The target is an RNA-binding protein, or possibly one domain of it, from an unclassified member of Candidatus Eisenbacteria. Its binding site is mostly helical and combines hydrophobic side chains with several polar and charged ones.

Target sequence: MEPAGGVLARVLRDLGLERDVLGWKAVQEWPRLVGARVARHARAVAYREGTLHVEVEGSAWMHELGFLKRELIRKINQQLDSGVVRDVRFVLPHGGGWK

Starting minibinder, 70 residues: SLQDELDRTKVKYTGFFIYYDEIISKIEAALPEASDTELAKKAVRMLRAEKEEAGRNSTREVAAIKAKMQ

A model of the two together, with the target as the first chain:
Amino acid sequence: MEPAGGVLARVLRDLGLERDVLGWKAVQEWPRLVGARVARHARAVAYREGTLHVEVEGSAWMHELGFLKRELIRKINQQLDSGVVRDVRFVLPHGGGWK
Amino acid sequence: SLQDELDRTKVKYTGFFIYYDEIISKIEAALPEASDTELAKKAVRMLRAEKEEAGRNSTREVAAIKAKMQ
């Protein structure tokens, strides 16, 4: 954050929020971090206390992504140059279905 | 298509607004714990200004795409 970078970075560090910001960055950049194939069937919707919450299109994709969980975490953290994502929780969408 | 470009642009800016709102909310919630409350308030003002600039950019970009659709 160029104009606010120094001020924002100091404030975030002082308040212990630097990891939360990076975690929410993973939500914002989910398609880039995991690739188009995964992003077509799964979307990050929240980050809470080290856990990325991901809605998945259906149970077949939940099963497949479960096998890839560790690799996804590694890839995301490598791209963010941090260890902010410790887990990914896959859930089925509620209240409206997939889209 | 131009409709797809418009849709992607709206998603992009929605993501920016969610990001700014979440960070502002967390800083404001943590103000009682801030060692320099005025600096933290300054950070919130700067983030709000950036969010407003993103809003203006969104409007401009959406309008440009809609003009191409005419």

The binder's first helix lies against target L12, L15, L17, D20, V21, W24 and Q28, while its second helix covers target A4, V7, L8 and V11. Each step makes one or more substitutions in the parent sequence, meaning the best binder so far. All structures and binding effects described here come from computation rather than measurement.

The K26L variant is predicted to bind far more tightly than the starting design. On the first helix, lysine rests against target L17 and D20, and leucine keeps the contact with L17. A branched hydrocarbon probably suits this hydrophobic neighbor because it packs without drawing a charge away from water. K26L enters the parent sequence.

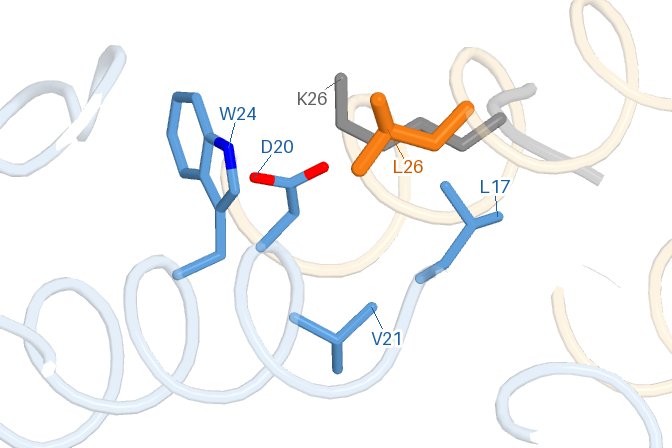
K26L with target L17, D20, V21 and W24, showing the old side chain in gray, the new one in orange and target residues in blue. Dashes in these pictures mark polar contacts in a single prediction; the description keeps to bonds found in a majority of the models.

The expected effect of E22W on affinity is strongly detrimental. The first-helix glutamate lies against target W24, but with tryptophan there, the binder cannot be placed reliably. Pairing two aromatic rings requires room, which this spot may lack. E22 stays.

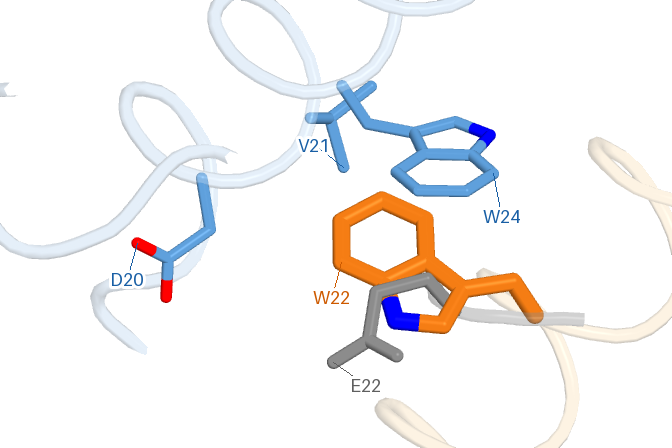
E22W beside target D20, V21 and W24.

Judged against the parent sequence, L26V+A40S confers greatly diminished predicted binding. Binder L26 meets target L17, and A40, on the second helix, grazes target V11; the variant has no dependable bound structure. Valine may be too short, or serine too polar for its surroundings. Neither is kept.

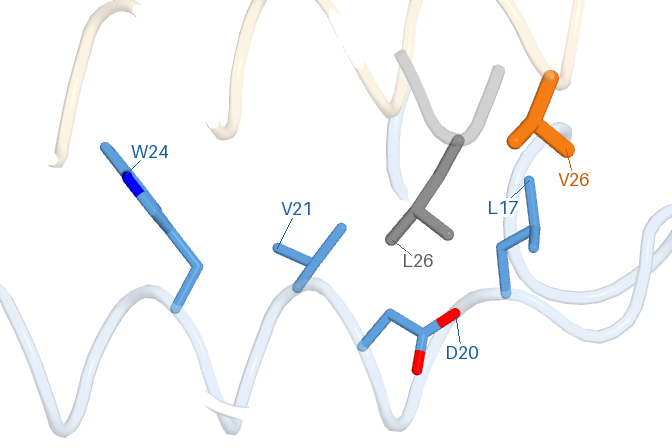
L26V with target L17, D20, V21 and W24.

The F16E+E50K variant is expected to bind less tightly than its parent. On the first helix, phenylalanine's packing against target Q28 dwindles to a glancing touch from glutamate. On the second, lysine loses the faint contact that E50 makes with target A4. Either loss could matter, and the pair is dropped.

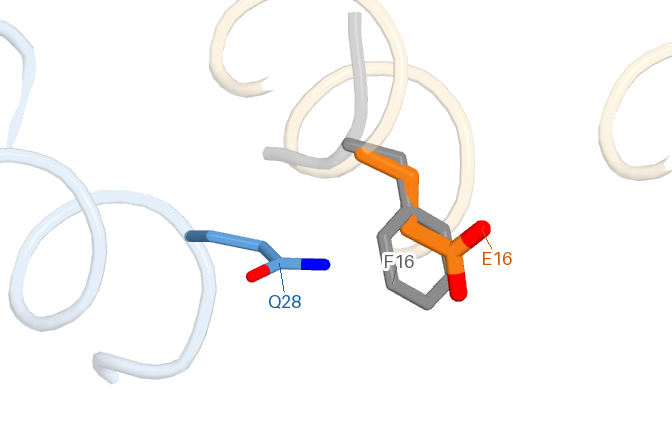
F16E next to target Q28.

For F16K+I23T, the computed effect on affinity is beneficial. Lysine still lies against target Q28, perhaps through its long hydrocarbon stem, and threonine takes over isoleucine's place against target V21. Binder R8 also approaches target R40, normally an unfavorable meeting of like charges, so the contacts do not explain the gain. Both first-helix substitutions carry forward.

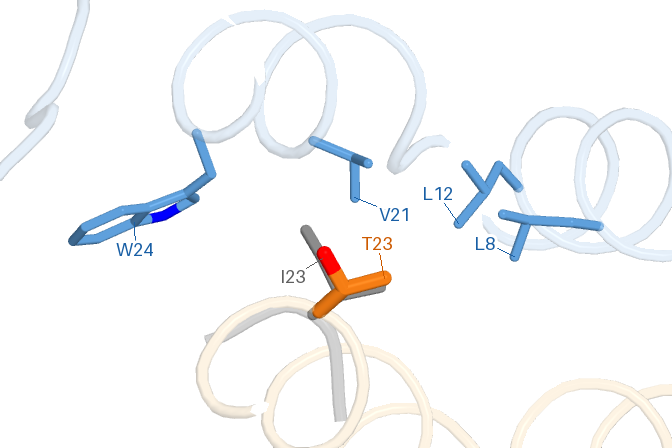
I23T among target L8, L12, V21 and W24.

Relative to this new parent, Y19Q sharply reduces predicted binding. The tyrosine reaches from the first helix across target V21, W24, K25 and Q28, whereas glutamine yields no convincing complex. A flexible amide probably cannot replace the broad packing surface of the ring. Y19 is retained.

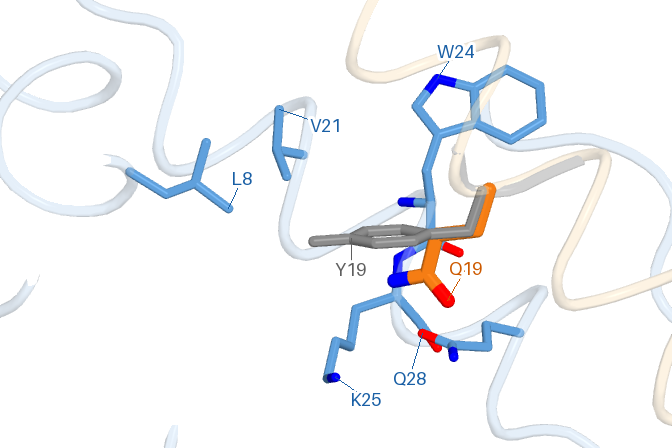
Y19Q overlaid on the parent's pose, with target V21, W24, K25 and Q28.

The I18L+E22G variant is modelled as binding more tightly than its parent. Both original first-helix residues lean on target W24. Afterward, L18 meets target V27 and G22 only skims W24. Binder L26 gains contact with target D20, binder K16 leaves target Q28, and binder R8 is no longer close to target R40. Less bulk around the tryptophan may let the helix settle better, though neither substitution can be credited alone. Both join the parent sequence.

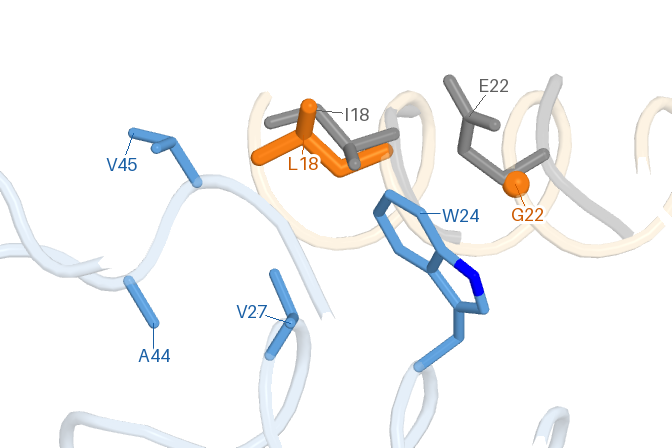
I18L+E22G with target W24, V27, A44 and V45.

No effect on affinity is expected from I27V. The first-helix isoleucine sits against target V11 and L12, while the shorter valine lightly brushes these plus L15 and L17. Remaining hydrophobic may be enough to make the looser fit tolerable. The parent keeps I27.

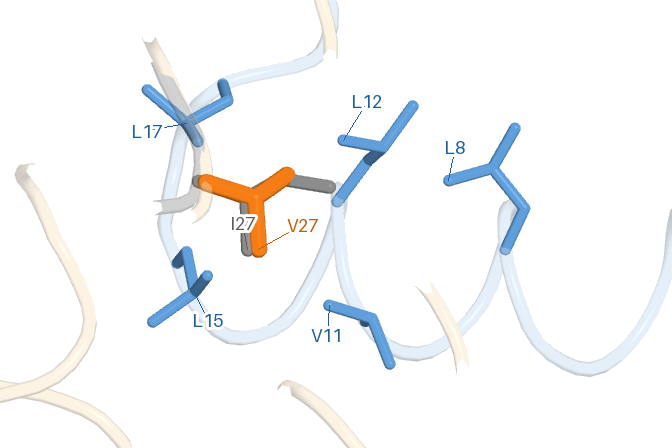
I27V among target V11, L12, L15 and L17.

Compared with the parent sequence, A30G+E50R confers much weaker predicted binding. Binder A30 rests on target L15, E50 has no lasting partner, and the variant finds no reliable placement. Glycine removes a packing methyl group and can loosen a helix, a plausible cause, although arginine may contribute. Both are discarded.

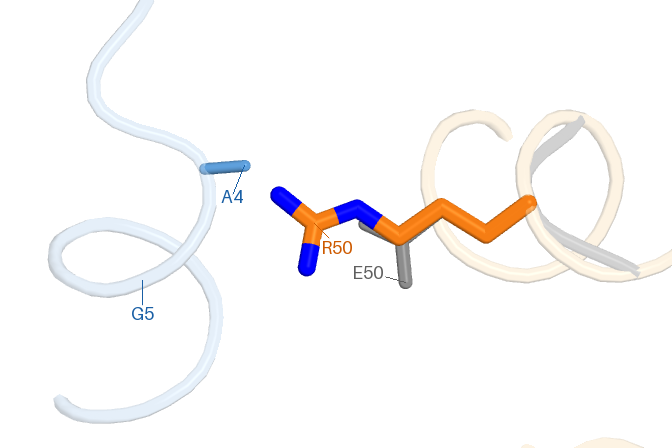
E50R superimposed on the parent's pose, near target A4 and G5.

The L26F+A43E variant is predicted to bind far less tightly than its parent. Binder L26 contacts target L17 and D20, and second-helix A43 contacts target V11; after substitution, the bound arrangement is uncertain. Phenylalanine may crowd its neighbors, and glutamate may press a charge against a hydrophobic surface. The parent is unchanged.

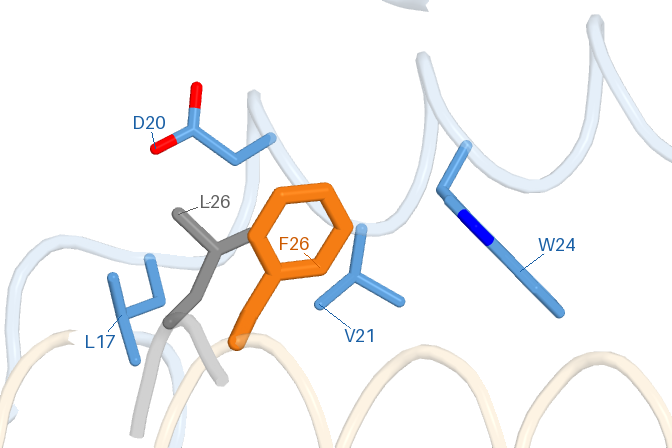
L26F beside target L17, D20, V21 and W24.

The modelled effect of L26M on affinity is detrimental. Methionine preserves leucine's contacts with target L17 and D20 and also reaches W24, so lost contacts do not account for the result. One possibility is that its more flexible chain costs more to hold in place. L26 stays.

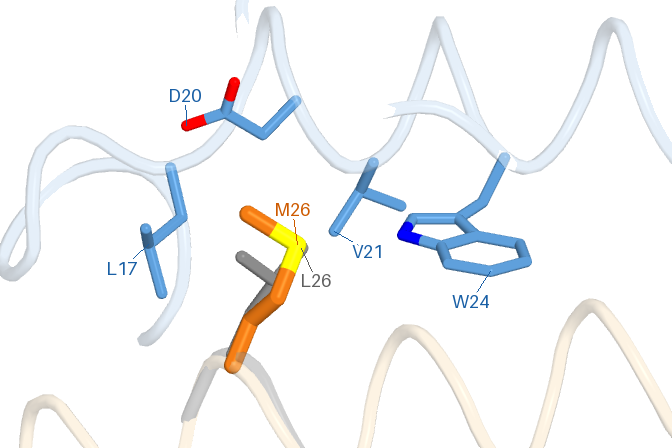
L26M with target L17, D20, V21 and W24.

Judged against the parent sequence, G15L+G22M greatly diminishes computed binding. First-helix position 15 only grazes target Q28 with either residue, while methionine restores packing against target W24. Meanwhile, binder L18, Y19 and L26 lose contact with target V27, Q28 and D20, respectively. The added bulk may prop the helix away from the target, and the pair is rejected.

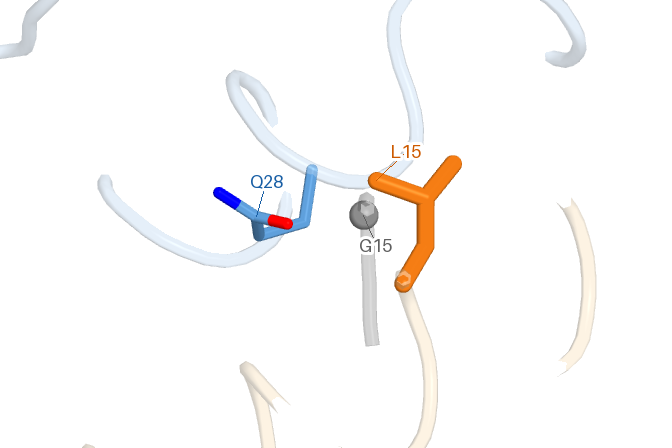
G15L near target Q28.

The A30K variant is expected to bind about as well as its parent. Lysine maintains alanine's contact with target L15 and adds L17. Its stem can probably lie along these leucines while its charged tip stays in water. With no clear gain, A30 remains.

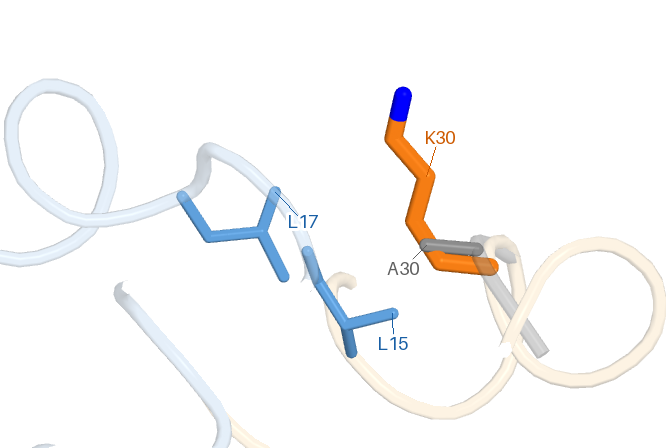
A30K alongside target L15 and L17.

For T23Y+A30I, the predicted effect on affinity is severely detrimental. Binder T23 and A30 fit against target V21 and L15, respectively, but the enlarged pair gives no trustworthy complex. Since position 30 accepts lysine, crowding by tyrosine is a reasonable suspicion, although branched isoleucine could also fit poorly. Neither carries forward.

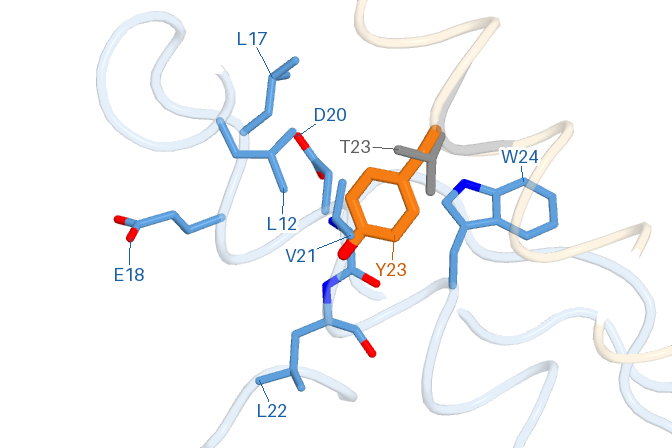
T23Y placed on the parent's pose, with target residues including L12, L17, V21 and W24.

Against the parent sequence, E33N confers essentially no change in predicted binding. Late in the first helix, both side chains make only marginal contact with target L15. Binder L39 loses its contact with target R10, apparently at little cost. The parent retains E33.

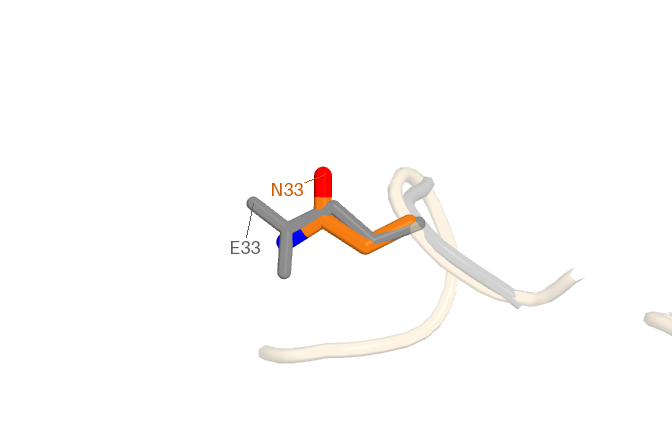
E33N, with no target residue near enough to be drawn.

The L26S+E50D variant is computed to bind much less tightly than its parent. Binder L26 lies against target L17 and D20, whereas E50 makes no consistent contact, and the variant cannot be positioned with confidence. Losing leucine's packing to a small polar residue is the likelier cause, though it is not tested alone. Both are dropped.

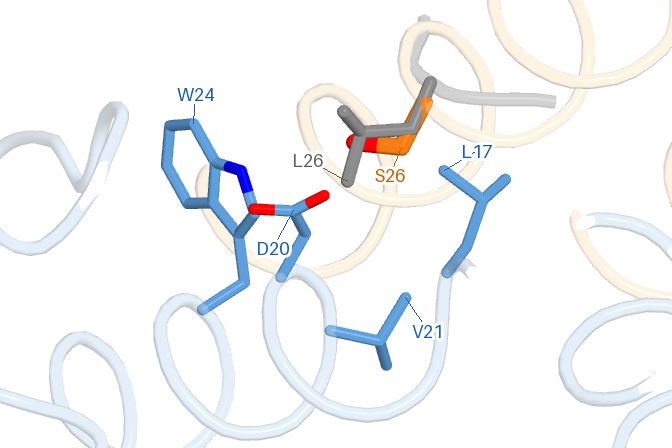
L26S overlaid on the parent's pose, with target L17, D20, V21 and W24.

K42E has no appreciable expected effect on affinity. Neither lysine nor glutamate engages the target steadily from this second-helix position, which probably explains why reversing the charge matters so little. K42 stays.

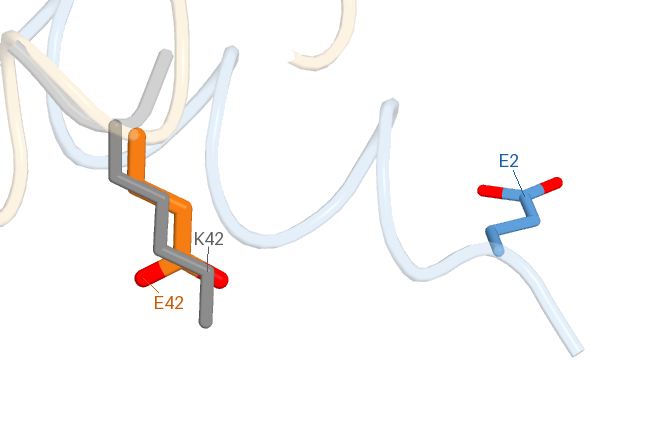
K42E with target E2.

The best design overall carries F16K+I18L+E22G+I23T+K26L. It is predicted to bind far more tightly than the start, and its interface is modelled with confidence.

Final sequence: SLQDELDRTKVKYTGKFLYYDGTISLIEAALPEASDTELAKKAVRMLRAEKEEAGRNSTREVAAIKAKMQ

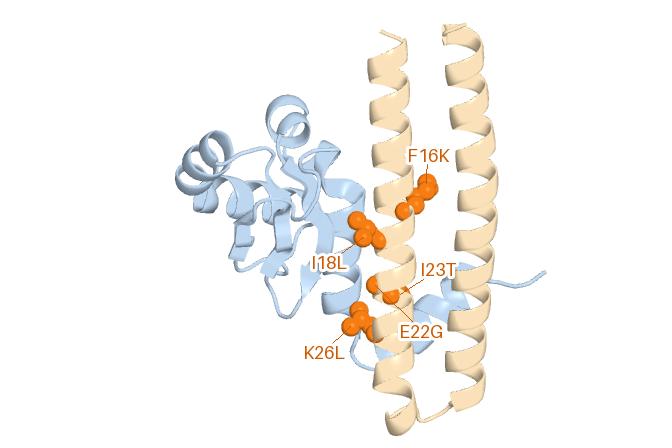
The whole final complex, with the target in pale blue, the binder in pale orange and side chains that differ from the start as orange spheres.

For this target, the predictions favor a largely hydrophobic two-helix face with closely fitted side chains. The clearest preferences are for the binder's aromatic Y19, spanning target V21, W24, K25 and Q28, and for leucine at position 26, against target L17 and D20, where it outperforms lysine and methionine. Binder L18 on target V27 is favored together with G22, and compact T23 on target V21 together with K16. Binder position 27 accepts isoleucine or valine, and position 30 alanine or lysine. On the second helix, nonpolar L39, A43, M46 and L47 cover target A4, V7, L8, R10 and V11, although none is varied alone.

The predictions argue against replacing the binder's Y19 ring with a polar chain or putting a bulky residue at position 22, beside target W24. Paired substitutions also suggest, less certainly, avoiding bulk at binder positions 15 and 23, small or aromatic residues at 26, glycine at 30 and a charge at 43.